Student: A phenylalanine on a loop stands out at this site, beside the helices of the target, an archaeal DUF59 domain-containing protein.

Target sequence: MSTEQVDVREVQRQVSKVVDPEIGMPIVEMNLIDKLDIKGGEVDVEYHATTQYCPPVFALKISQDIRDGLMQVKGVNSVKVVVTGHYFADAINRQVNKPSTDQGAPPAEAPKQ

Starting minibinder: NLRAAFRRKLRHDIPIFEEELARMERDMAEGAREGADPGDMAMVANLYNVIRANYEMYKVMLQ

How do the two meet?

Tutor: That residue is the target's Phe88, and the binder's second helix lies against it and against target Pro56, Ala91 and Arg94. The first helix runs along target Val57, Phe58, Leu60 and Lys61. All structures and binding effects here come from prediction, not from laboratory measurement.

Student: Each design mutates the parent sequence, meaning the best so far. What does R7K/D27S/M43E do?

Tutor: It is predicted to bind more weakly. Binder Glu43 forms a salt bridge with target Arg94 but gives up methionine's contacts with Asp90 and Ala91. Binder Ser27 keeps the hydrogen bond to target Gln95 while losing Lys98, and position 7 has no steady contact either way. The lost packing may outweigh the new charge pair.

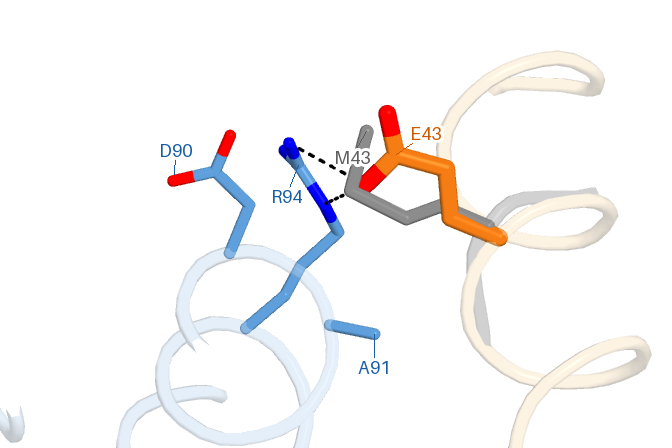
M43E beside target Asp90, Ala91 and Arg94, with the old side chain gray, the new one orange and target residues blue. Here and below, any dashes link polar atoms that lie close in one sampled model; the description keeps to bonds found in a majority of the models.

Student: What about E19R/M24S/I51V?

Tutor: This design is predicted to bind much more weakly, and its placement is uncertain. In the parent sequence, Glu19 pairs with target Lys61, Met24 rests on target Leu60 and Gln95, and Ile51 covers target Pro56 and Val57. Arginine could repel the lysine, while serine and valine offer less nonpolar surface.

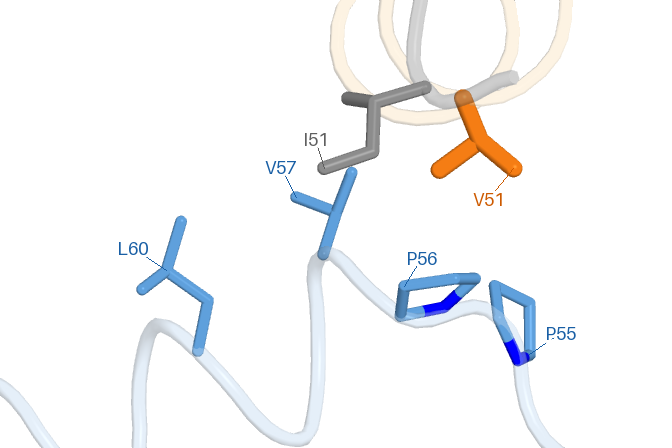
I51V near target Pro56, Val57 and Leu60.

Student: And R26L alone, in the first helix?

Tutor: It is predicted to destabilize the complex greatly, leaving no reliable binding arrangement. Binder Arg26 has no steady target contact, so the contacts do not explain this.

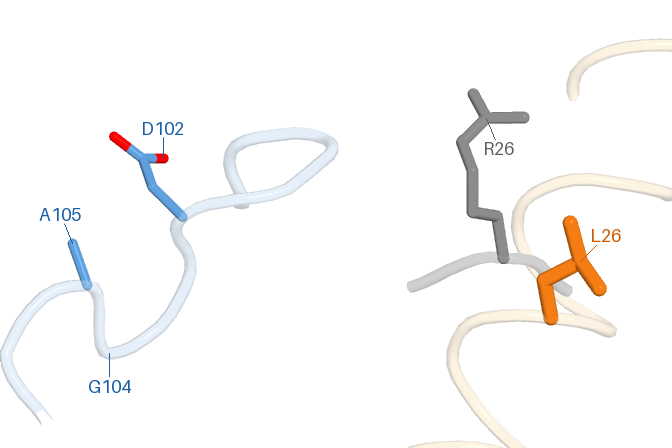
R26L near target Asp102, Gly104 and Ala105.

Student: How does F17W fare?

Tutor: Much weaker binding is predicted, with the binder's position in doubt. Binder Phe17 sits against target Val57. Tryptophan is also aromatic, but its larger ring system may not fit the same space.

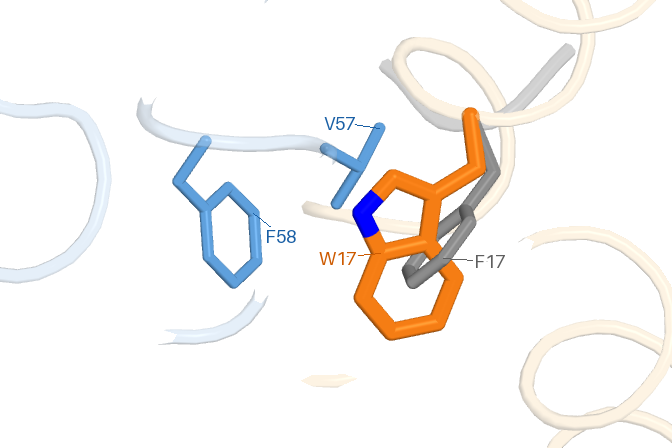
F17W, overlaid on the parent pose, with target Val57 and Phe58.

Student: What happens with N54V, in the second helix?

Tutor: The complex is predicted to be strongly destabilized, and its geometry is unsettled. Binder Asn54 only grazes target Pro56. A branched, nonpolar side chain may suit this spot poorly, though so faint a contact explains little.

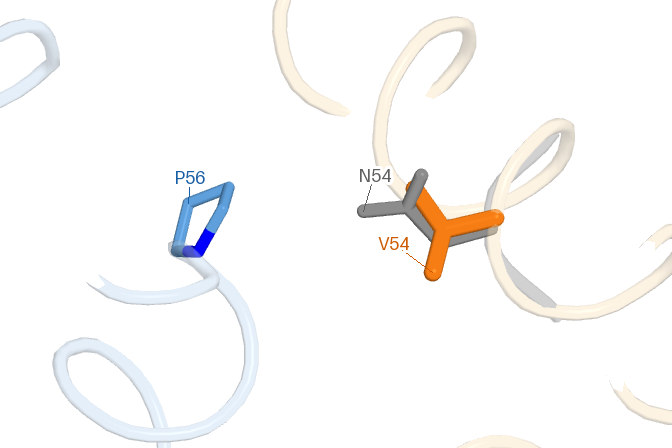
N54V, overlaid on the parent pose, with target Pro56.

Student: Next is R26Y/L47I/Y58P.

Tutor: That is predicted to bind far more weakly, without a trustworthy placement. Binder Leu47 nestles among target Pro56, Phe88, Ala91 and Ile92, where isoleucine's different branching may fit badly. Binder Tyr58 just brushes target Phe58, but proline could disrupt its helix. Arg26, which makes no steady contact, also changes, so the cause stays open.

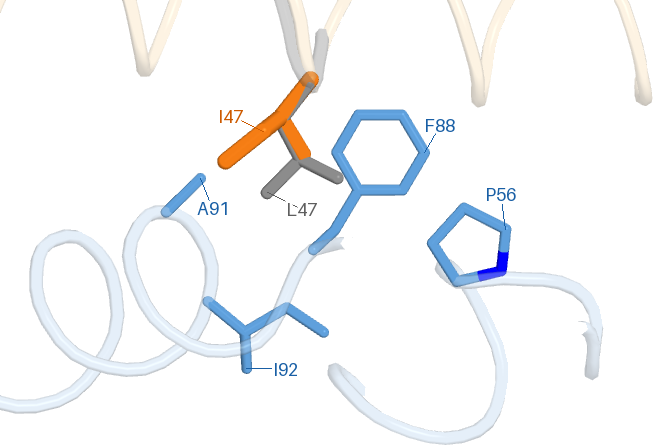
L47I, overlaid on the parent pose, among target Pro56, Phe88, Ala91 and Ile92.

Student: What does M24L do by itself?

Tutor: It is predicted to destabilize the complex. Binder Met24 touches both target Leu60 and Gln95, whereas leucine retains only Gln95. Both side chains are hydrophobic, so methionine's longer, flexible reach is the likely difference.

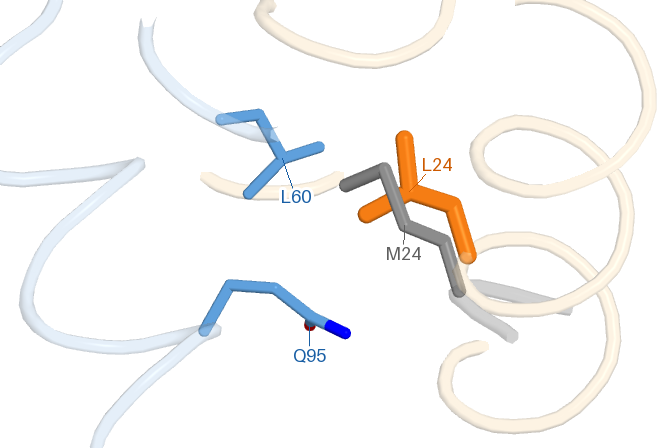
M24L with target Leu60 and Gln95.

Student: And F17W/D27E/L47E?

Tutor: The prediction is for much weaker binding, with no dependable pose. Glu47 would put a binder charge into the nonpolar hollow around target Phe88 and Ile92, and Glu27 lengthens the side chain that hydrogen-bonds to target Gln95. Yet F17W alone already brings a large predicted loss, so their cost is unknown.

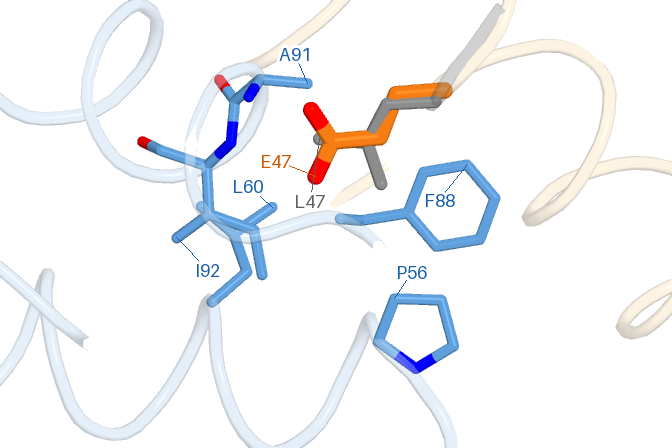
L47E, overlaid on the parent pose, among target Pro56, Leu60, Phe88, Ala91 and Ile92.

Student: How about R26K/D40Q/N46W?

Tutor: This one is predicted to bind more weakly. Binder Gln40 trades aspartate's salt bridge with target Arg94 for a hydrogen bond to that residue's backbone, and binder Met43 loses target Asp90. Binder Trp46 leans on target Phe88 and Ala91, where asparagine only skims Phe88, while Lys26 makes no steady contact. The added packing apparently fails to cover the losses.

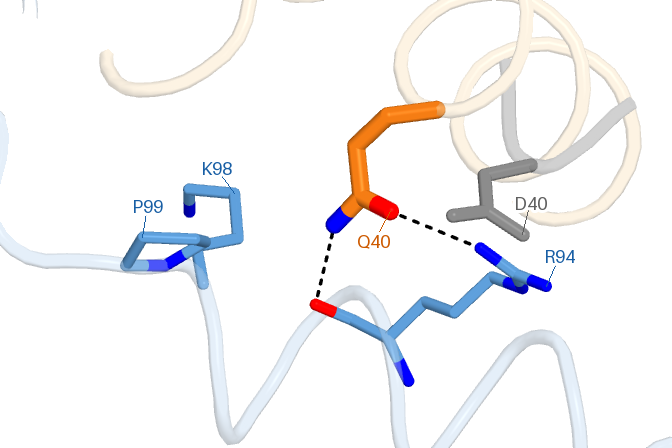
D40Q with target Arg94, Lys98 and Pro99.

Student: What comes of K9L/E20R/M43Y?

Tutor: A large destabilization is predicted, and the docking is unreliable. Binder Lys9 lies at the fringe of target Glu22, so leucine removes a possible weak attraction. Arg20 would bring positive charge near target Lys61, where the parent's Glu20 contacts Val57 and Leu60. Tyr43 replaces the flexible methionine on target Ala91 with a rigid ring. Any of these could contribute.

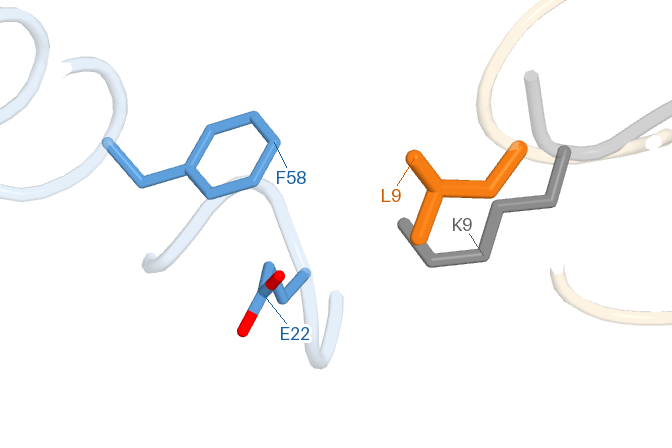
K9L, overlaid on the parent pose, with target Glu22 and Phe58.

Student: And M43W alone?

Tutor: Predicted binding is essentially unchanged, so the parent sequence stays. Binder Trp43 covers target Asp90, Ala91 and Arg94, as methionine does. Binder Val44 gains contact with Arg94, while Asp40 stops packing against it. This position seems to have room for bulk, so size alone is an unlikely explanation for the tyrosine design.

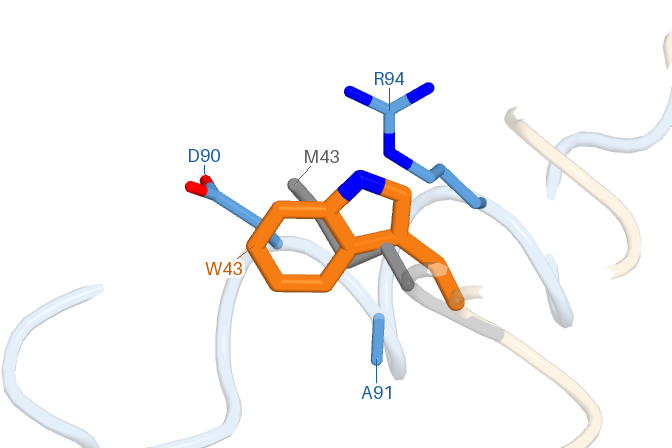
M43W with target Asp90, Ala91 and Arg94.

Student: What about E30D/E34L/Y58F?

Tutor: It is predicted to bind much more weakly, and the arrangement is doubtful. In the parent sequence, Glu30 touches target Thr101, Glu34 has no steady partner, and Tyr58 hardly reaches target Phe58. Shortening one acid, removing another and dropping a hydroxyl are peripheral changes, and the contacts do not account for so large an effect.

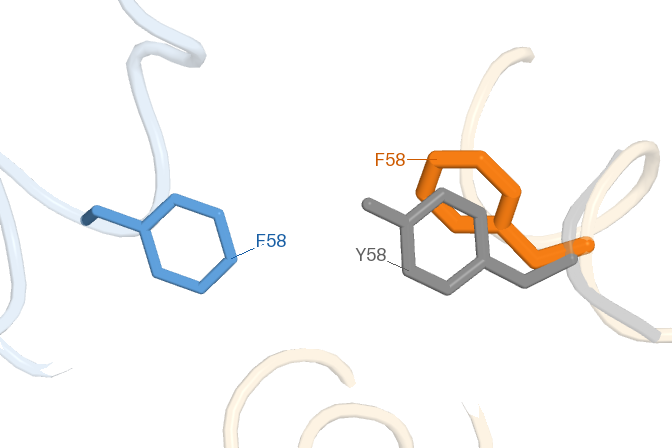
Y58F, overlaid on the parent pose, with target Phe58.

Student: How does E20M fare?

Tutor: It is predicted to bind more tightly and becomes the parent sequence. Binder Met20 keeps glutamate's contacts with target Val57 and Leu60 and adds Lys61 and Gln64. An uncharged, flexible chain probably suits this largely nonpolar surface better than a carboxylate, which is costly to strip of water. The gain comes even though binder Glu19 now sits near the like charge of target Asp65.

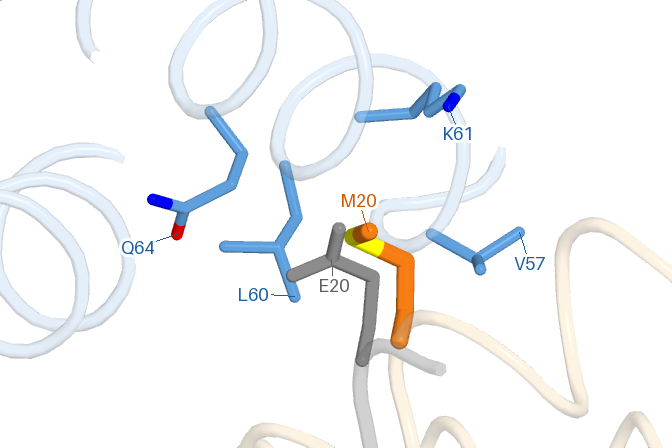
E20M with target Val57, Leu60, Lys61 and Gln64.

Student: With Met20 in place, what does E34N/V44P/N46S do?

Tutor: It is predicted to destabilize the complex severely. Binder Val44 lies against target Arg94 and Gln95, but proline scarcely reaches them. Elsewhere, binder Leu47 loses target Pro56, Asp40 loses its packing with target Arg94, and Asp27 loses the salt bridge to target Lys98 that it makes in this parent. Positions 34 and 46 contribute little contact before or after. Proline distorting the second helix would plausibly explain such scattered losses.

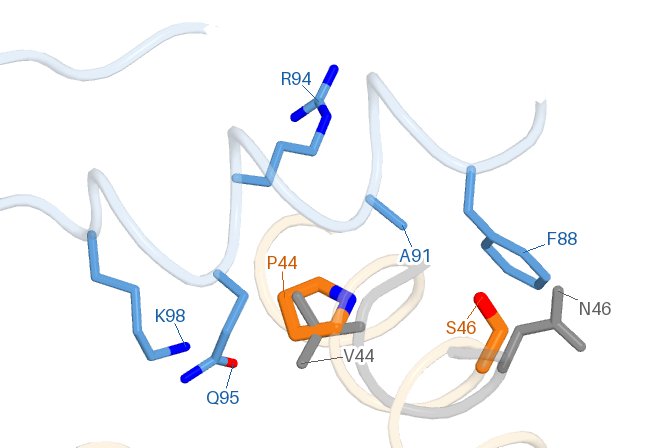
V44P/N46S with target Phe88, Ala91, Arg94, Gln95 and Lys98.

Student: And R23H/D27L/L47I?

Tutor: Far weaker binding is predicted, with no convincing placement. Binder Arg23 lies along target Gln64 and pairs with Asp68, a link that the shorter, mostly neutral histidine is unlikely to keep. Leu27 cannot make aspartate's polar bonds to target Gln95 and Lys98, and Ile47 again reshapes the side chain beside target Phe88. Their shares cannot be separated.

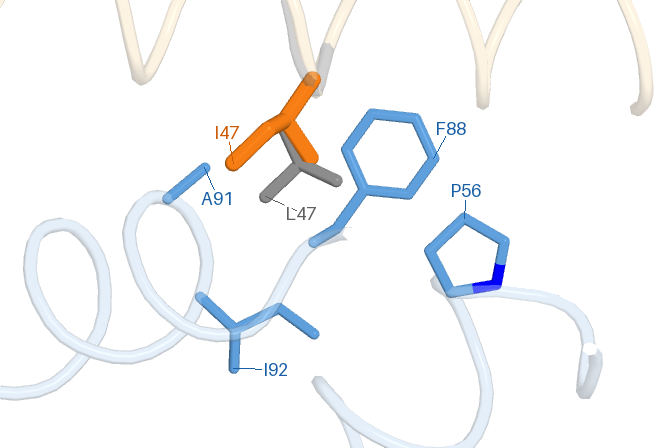
L47I, overlaid on the parent pose, among target Pro56, Phe88, Ala91 and Ile92.

Student: What about E19P/D27L/M43Y?

Tutor: The complex is predicted to be greatly destabilized, its structure uncertain. Pro19 removes the binder's salt bridge to target Lys61 and may kink the first helix. Leu27 again lacks a polar group for target Gln95, and Tyr43 alters the side chain facing target Ala91.

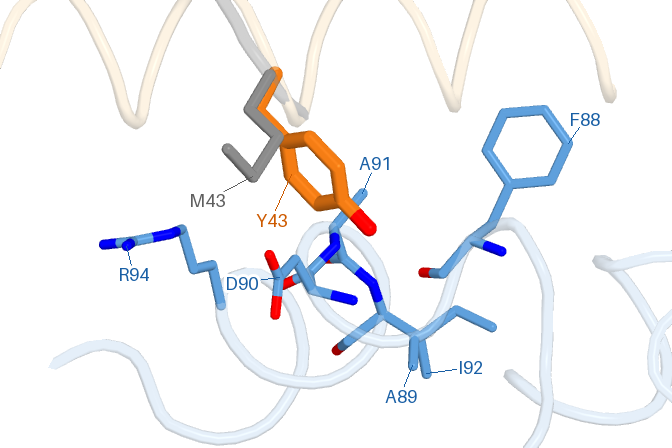
M43Y, overlaid on the parent pose, with target Phe88, Asp90, Ala91 and Arg94.

Student: And D27S/N54D/E56Y?

Tutor: This design is predicted to stabilize the complex, and all three mutations are kept. Binder Ser27 retains the hydrogen bond to target Gln95 and the packing against Lys98, though not the salt bridge. Binder Asp54 loses asparagine's faint touch on target Pro56, and binder position 56 has no steady contact as glutamate or tyrosine. The contacts do not explain the gain. D27S also appears in a design predicted to bind more weakly, and no mutation here can be singled out.

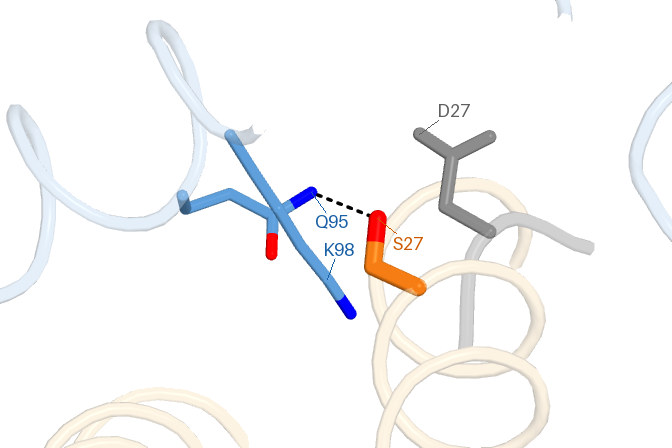
D27S with target Gln95 and Lys98.

Student: Which design is best overall?

Tutor: That one, carrying E20M/D27S/N54D/E56Y. It is predicted to bind much more tightly than the starting design, and its modelled interface is confident.

Final sequence: NLRAAFRRKLRHDIPIFEEMLARMERSMAEGAREGADPGDMAMVANLYNVIRADYYMYKVMLQ

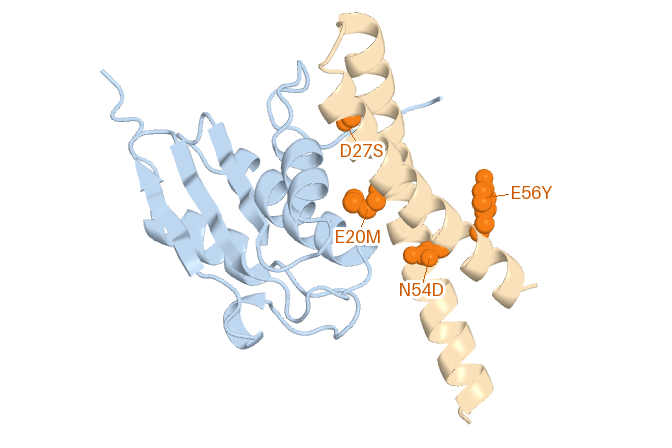
The whole final complex, with the target pale blue, the binder pale orange and side chains that differ from the start as orange spheres.

Student: So what does this target want from a binder?

Tutor: The predictions favor a well-fitted nonpolar center. On the binder's first helix, that means methionine at 20 against target Val57, Leu60, Lys61 and Gln64, methionine at 24 reaching Leu60, and phenylalanine at 17 on Val57, with Ile16 beside target Phe58. On the second, the best design keeps Leu47 among target Pro56, Phe88, Ala91 and Ile92, flanked by Val50 and Ile51. Binder position 43 accepts methionine or tryptophan.

Around that center, it retains polar partners: binder Glu19 with target Lys61, Arg23 with target Asp68, Asp40 with target Arg94, and a small hydrogen-bonding residue at 27 for target Gln95. These and Leu47 change only in combinations, so their individual worth is less certain.

The clearest substitutions to avoid in the binder are tryptophan at 17, leucine at 24 or 26, and valine at 54, each unfavorable alone. With less certainty, the predictions also argue against proline within the helices and against new charges in the nonpolar center.